# A nanobody against the sulfur carrier protein ThiS

The target was the sulfur carrier protein ThiS from Bacillota: MTLNGVEKEVPGKISLLELLQQEGFQTERIAVEKNGEIIPKAAYEATWISETDKLEVVSFVGGG

The starting binder was a 119-residue nanobody (VHH): EVQLLESGGGLVQPGGSLRLSCAASGRLGRIILMAWFRQAPGKERELVSEIDYDGEIKYADSVKGRFTISRDNSKNTLYLQMNSLKPEDTAVYYCNAQSMRRGEVDYYWGQGTLVTVSS

This is the structural model for those sequences.
Amino acid sequence: MTLNGVEKEVPGKISLLELLQQEGFQTERIAVEKNGEIIPKAAYEATWISETDKLEVVSFVGGG
Amino acid sequence: EVQLLESGGGLVQPGGSLRLSCAASGRLGRIILMAWFRQAPGKERELVSEIDYDGEIKYADSVKGRFTISRDNSKNTLYLQMNSLKPEDTAVYYCNAQSMRRGEVDYYWGQGTLVTVSS
């Protein structure tokens, strides 16, 4: 799978929430796009990541 | 493209209230954050309040308890209710929308609405 254009291994079943935490994202200040779909924060724990997924993570900009 | 149009600014005495509106149009389905910023003469533009696509809200410390941000999704309109206004709230208030595009954030700004708080 890719995260912001970087290949990453998915050795087992991992939730989007777990992946974001492992990568050090502060989940309260981000938006996530999975395969072209924006995923709401309430769904992070229930969203599963596969080896074919493309993730884009952005931070809100404006709080300086 | 996202277009933003602010309204509701004006002249008000200290302690007064105003309600700002920001009507959004265009391609709105990828907006991840909407916000109010303000810029007083000679100062940098500063965040006043924001609401994200999940409904999480943040306020600048200087406006907490006095200002309330809200959104009417059926009308694609962002609001800022400003109570207990002070002279230091005098500024041009800007609506901002942040849209997610191919892993990047695109910014859209309104033209601003002037709020003057003076005796």
């Amino acid at each position: 799978m890719t995260l912001n254009g970087v290949e990453k291994e998915v050795p087992g079943k991992i939730s989007l929430l777990e992946l974001l935490q492992q990568e050090g994202f502060q989940t309260e200040r981000i938006a996530v796009e999975k395969n072209g779909e924006i995923i709401p924060k309430a769904a992070y724990e229930a969203t599963w990541i596969s080896e074919t997924d493309k993730l884009e993570v952005v931070s809100f900009v404006g709080g300086g | 493209e996202v277009q933003l149009l602010e309204s509701g600014g004006g002249l008000v005495q200290p302690g007064g209230s105003l309600r700002l509106s920001c009507a959004a149009s265009g391609r709105l389905g990828r907006i991840i954050l909407m916000a109010w910023f303000r810029q007083a003469p000679g100062k940098e533009r500063e965040l006043v309040s924001e609401i994200d696509y999940d409904g999480e809200i943040k306020y600048a410390d200087s406006v907490k308890g006095r200002f309330t941000i809200s959104r009417d999704n059926s009308k694609n309109t962002l609001y800022l209710q400003m109570n207990s206004l002070k002279p230091e709230d005098t500024a041009v208030y800007y609506c901002n929308a942040q849209s997610m595009r191919r892993g990047e954030v695109d910014y859209y700004w309104g033209q601003g609405t002037l709020v003057t708080v003076s005796s």

The site combined a hydrophobic patch on the target's strands and loops (A31, I38, V58, F60 and V61), charged residues around it (R29, E33, K41 and E56), and the glycine-rich tail. The nanobody reached it mainly through its three CDR loops. Residues are numbered sequentially along each chain, without an antibody numbering scheme.

Every structure and effect on binding here was computed, so each is a plausible guess rather than a measurement. Each round was made on the current lead, the best design up to that point, and compared with it.

## CDR3 and CDR2 around the hydrophobic patch

In round 1, the binder with Y107E was predicted to bind ThiS more strongly than the starting design. The CDR3 tyrosine had rested against the target's V61, which the glutamate only grazed. However, binder Q98 now lay against the target's F60 and V61, and binder V105 also reached V61, while framework F37 lost its contact with the target's G62. Removing the bulky ring may have let neighboring residues settle onto the patch. Y107E was carried forward into the current lead.

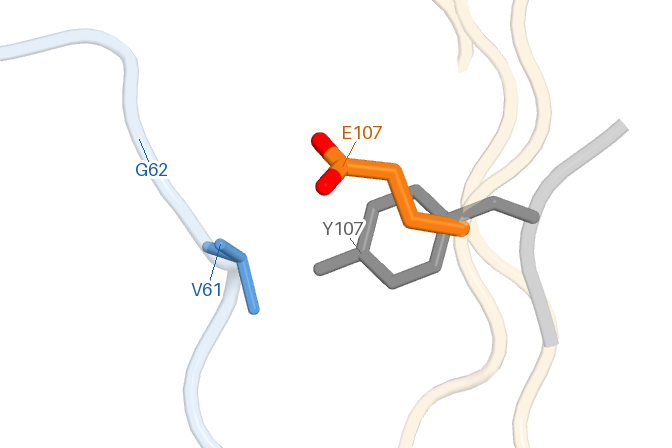
Y107E beside the target's V61 and G62, with the old side chain in gray, the new one in orange and target residues in blue. Each close-up shows one of several predicted models, with close polar atoms joined by dashes; a bond that most other predictions lack is treated as absent in the text.

In round 2, D52S seemed to leave predicted complex formation unaffected. The CDR2 aspartate had formed a salt bridge with the target's K41 and touched its F60, and serine kept only the F60 contact. The bridge appeared dispensable, perhaps because binder D54 also paired with K41. The current lead stayed as it was.

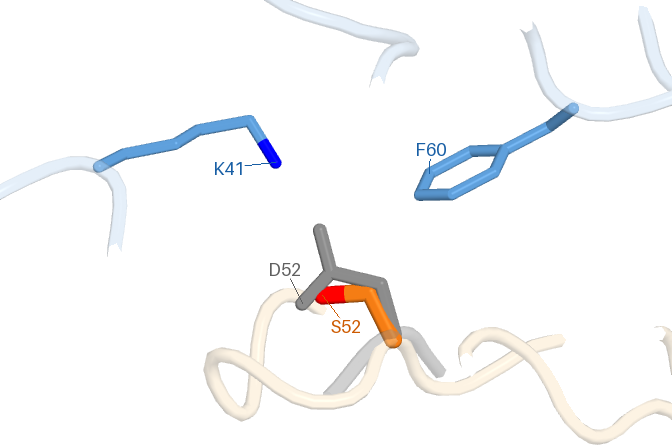
D52S with the target's K41 and F60.

For round 3's M100F variant, binding was expected to be weaker than the current lead's. In CDR3, both methionine and phenylalanine lay against the target's A31, E33, E56 and V58, so the contacts alone did not explain the drop. A flexible chain may fit this partly charged surface better than a rigid ring. M100 was retained.

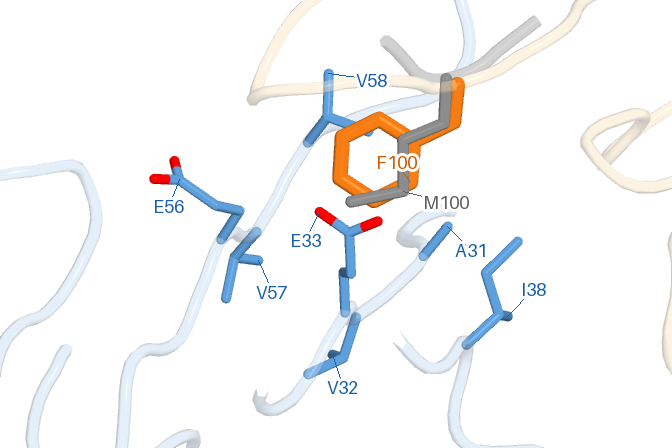
M100F among the target's A31, E33, I38, E56 and V58.

In round 4, Y53Q was neutral for predicted binding. The CDR2 tyrosine had leaned on the target's A31 and I38 and hydrogen-bonded to its I39 backbone, whereas glutamine only skimmed the area. Elsewhere, binder R30 gained a hydrogen bond to the target's G36 backbone and binder E107 closed on V61, while binder Q98 left F60. These shifts may have balanced out, and the replacement was not kept.

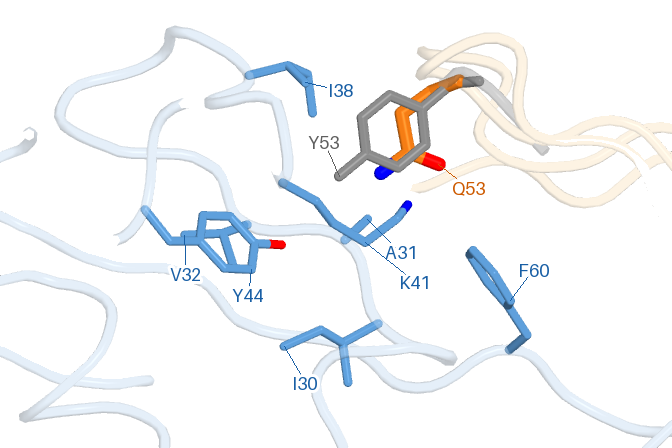
Y53Q near the target's A31, I38, K41 and F60.

## Charged positions around the rim

With K58Y in round 5, the binder was predicted to hold ThiS about as strongly as before. The CDR2 lysine had sat close to the target's R29, placing positive charges together, and tyrosine made no consistent contact with the target. Any repulsion was probably mild, since removing it brought no gain. K58 stayed.

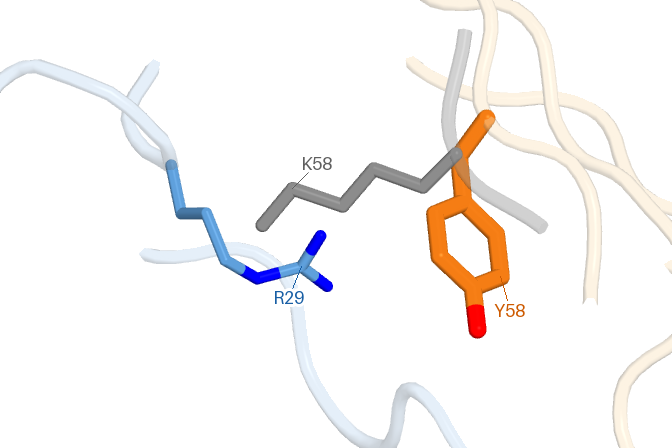
K58Y near the target's R29.

In round 6, R30K+V105R appeared to disfavor the modelled complex relative to the current lead. In CDR1, lysine preserved the arginine's salt bridge to the target's E33, and added a hydrogen bond to its G36 backbone and contact with its I38. In CDR3, arginine met the target's V58 and V61 as valine had, while binder Q98 lost contact with F60. A charge against those valines could be costly, but the effects of the two replacements could not be separated. Neither was kept.

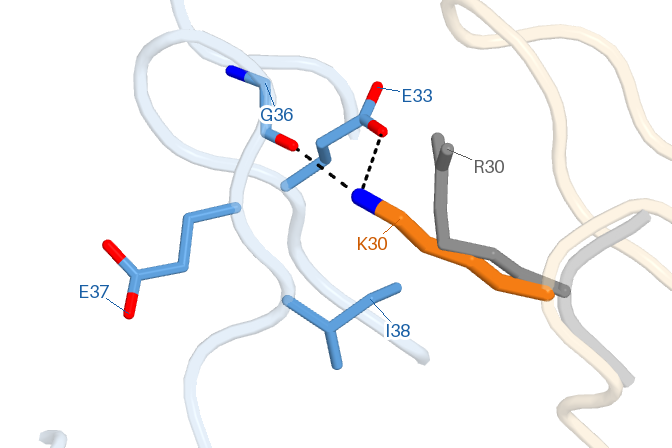
R30K with the target's E33, G36 and I38.

For E50K+E104R in round 7, the expectation was weaker binding than the current lead's. Reversing the charge at CDR2 position 50 broke a salt bridge with the target's R29 and left the lysine brushing the tail at G63 and G64. CDR3 position 104 stayed at the fringe of the target's V58. Binder Y53 and M100 picked up the target's P40 and V32, respectively, and binder Q98 lost F60. The broken bridge was the likelier cause, though this pair could not establish that. Both replacements were dropped.

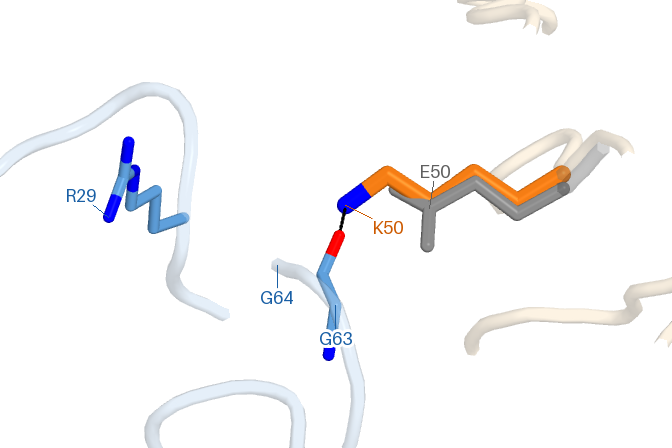
E50K with the target's R29, G63 and G64.

In round 8, R102K+E104D was computed to be neutral for binding. Both CDR3 replacements conserved charge. Lysine lay more closely against the target's E56 than arginine had, and aspartate, like glutamate, scarcely reached the target's V58. These peripheral positions seemed tolerant of such small changes, and the current lead stood.

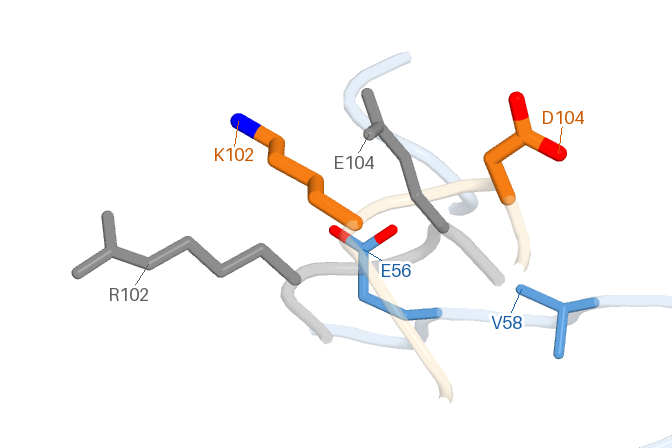
R102K+E104D beside the target's E56 and V58.

## CDR1, CDR2 and the surface around the target's F60

In round 9, the binder carrying L33W was predicted to bind less strongly. The CDR1 leucine had sat against the target's F60, and tryptophan touched both F60 and G62. Binder M100 gained the target's V32, but binder Q98 lost F60 and binder V105 lost V61. The large ring may have pushed CDR3 out of its fit on the patch, so L33 was retained.

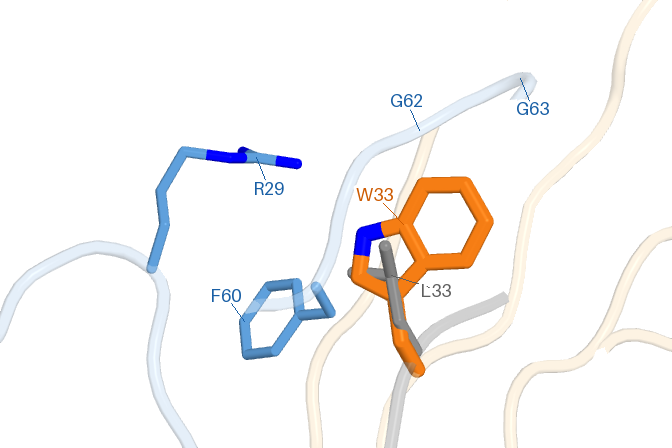
L33W near the target's R29, F60, G62 and G63.

In round 10, I32T+D52T seemed to disfavor complex formation severely in the prediction. Binder I32 had covered the target's A31 and F60, and binder D52 had engaged its K41 and F60. The variant could not be placed reliably on the target, so its contacts were unknown. Since D52S had been tolerated, suspicion fell on the smaller, more polar residue at position 32, although branched threonine at 52 need not behave like serine. The pair was discarded.

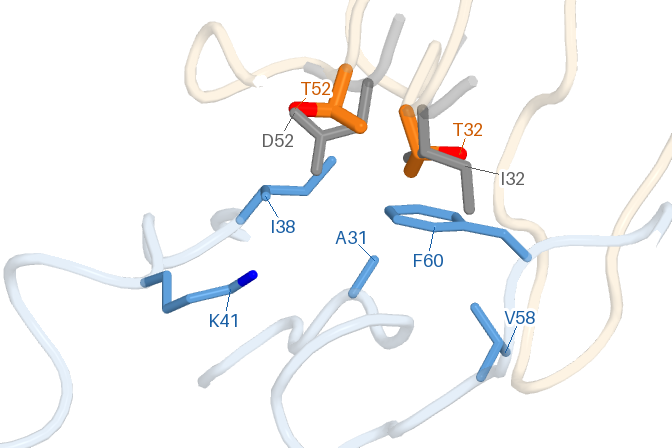
I32T+D52T with the target's A31, I38, K41, V58 and F60.

For the R30M variant in round 11, binding was expected to fall below the current lead's. Methionine traded the salt bridge with the target's E33 for nonpolar contact with its I38. This single replacement suggested that the charge pair was worth more than the extra packing. R30 stayed.

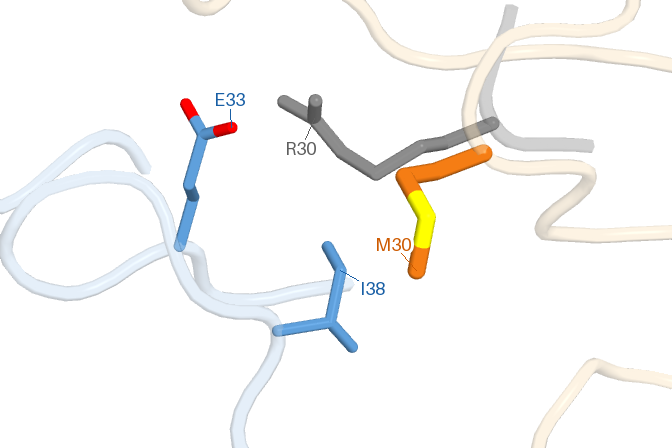
R30M with the target's E33 and I38.

In round 12, E50I was highly unfavorable for predicted binding. Isoleucine could not replace the glutamate's salt bridge to the target's R29, and no dependable binding arrangement emerged. Together with round 7, this pointed to a need for an acid at binder position 50, though the contacts did not explain why isoleucine fared worse than the lysine-containing pair. E50 was retained.

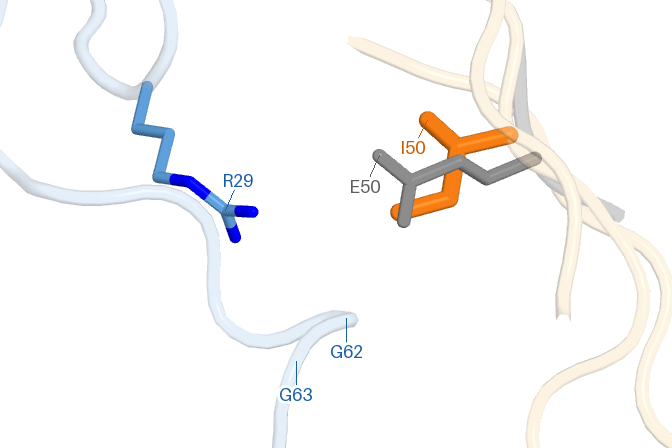
E50I near the target's R29, G62 and G63.

## The strand edge and the neighboring patch

With G103H+E107Y in round 13, the binder was predicted to bind about as strongly as the current lead. CDR3 G103 had only skirted the target's E56 to V58 strand. Histidine reached the target's N4 and formed hydrogen bonds with its E56, including a backbone bond, while binder R102 gained a salt bridge to that glutamate. The restored tyrosine covered the target's V61, and the contacts that binder Q98 and V105 had gained in round 1 disappeared. The histidine may therefore have offset the cost of undoing Y107E. The pair was not adopted.

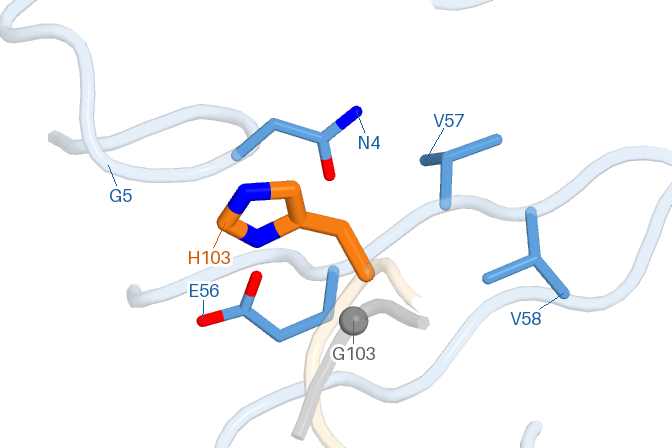
G103H beside the target's N4, E56, V57 and V58.

In round 14, I32M appeared to favor the modelled complex over the current lead's. The CDR1 methionine kept the isoleucine's contacts with the target's A31 and F60 and extended to its I38. Binder F37 regained the target's G62, while binder D52 lost F60. A longer, unbranched hydrophobic chain probably spanned the patch better. I32M joined Y107E in the current lead.

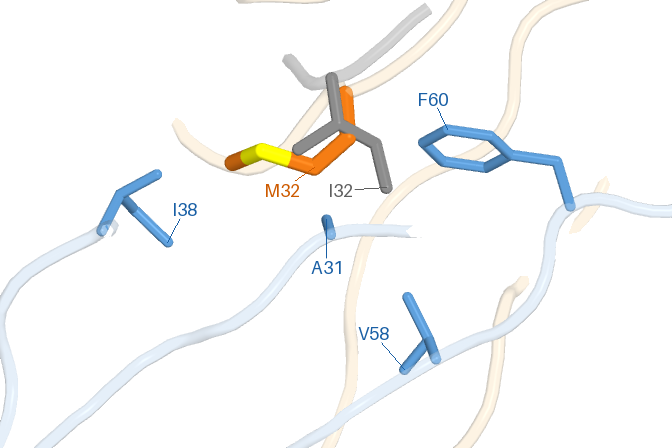
I32M among the target's A31, I38, V58 and F60.

For E104Q in round 15, expected binding was on par with the current lead's. Both side chains made only glancing contact with the target's V58, so the charge at this CDR3 position seemed to matter little. E104 stayed.

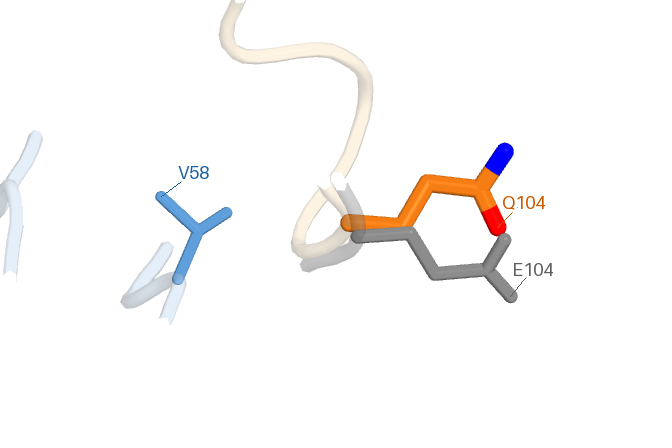
E104Q near the target's V58.

In round 16, E56D+G103A was favorable for predicted binding. In CDR2, the binder's E56 had hardly reached the target's K41, whereas the shorter aspartate lay against it and formed a salt bridge. In CDR3, alanine touched the target's N4 but gave up the backbone hydrogen bond that glycine made to the target's E56 in the current lead. Binder Y53 gained the target's F60 and binder K58 moved against R29, while binder M100 lost A31 and binder V105 lost V61. Better charge pairing and a less flexible loop were both plausible reasons, but neither replacement was tried alone. Both were carried forward.

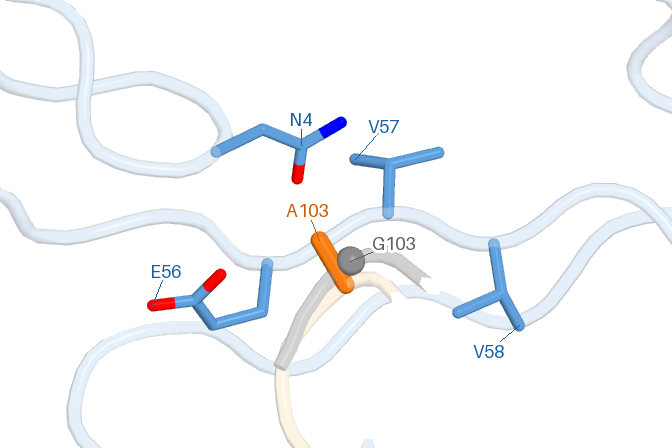
G103A beside the target's N4, E56, V57 and V58.

## The whole interface

The best design overall carried I32M+E56D+G103A+Y107E. It was predicted to bind far better than the starting design, with a confidently modelled interface.

Its sequence was: EVQLLESGGGLVQPGGSLRLSCAASGRLGRIMLMAWFRQAPGKERELVSEIDYDGDIKYADSVKGRFTISRDNSKNTLYLQMNSLKPEDTAVYYCNAQSMRRAEVDEYWGQGTLVTVSS

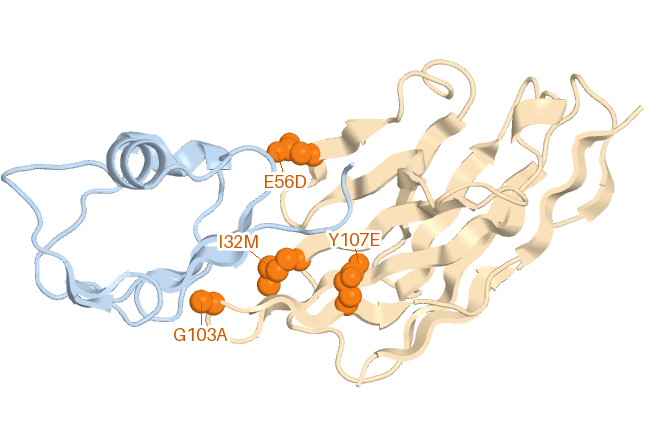
The final complex, with the target in pale blue, the binder in pale orange and side chains that differ from the start as orange spheres.

Against ThiS, the predictions favored flexible, moderately sized hydrophobic side chains in the center. Binder M32 spanned the target's A31, I38 and F60, binder L33 met F60, and binder M100 lay across V58 and the flanking glutamates. Binder Q98 hydrogen-bonded to the target's V61 backbone, and glutamate was preferred to tyrosine nearby at binder position 107.

Around that center, the predictions favored complementary charges: an acid at binder position 50 for the target's R29 and arginine at binder position 30 for its E33. Binder D52, D54 and D56 gathered around the target's K41, although D52 had been replaceable by serine and the benefit of D56 was seen only together with A103. Binder positions 53, 58, 102 and 104 tolerated the replacements tried, apart from E104R, whose effect was not isolated.

The predictions argued against large aromatic rings at binder positions 33 and 100, and against giving up the salt bridges at 30 and 50. Less certainly, because these came in pairs, they also argued against threonine at binder position 32 and arginine at 105.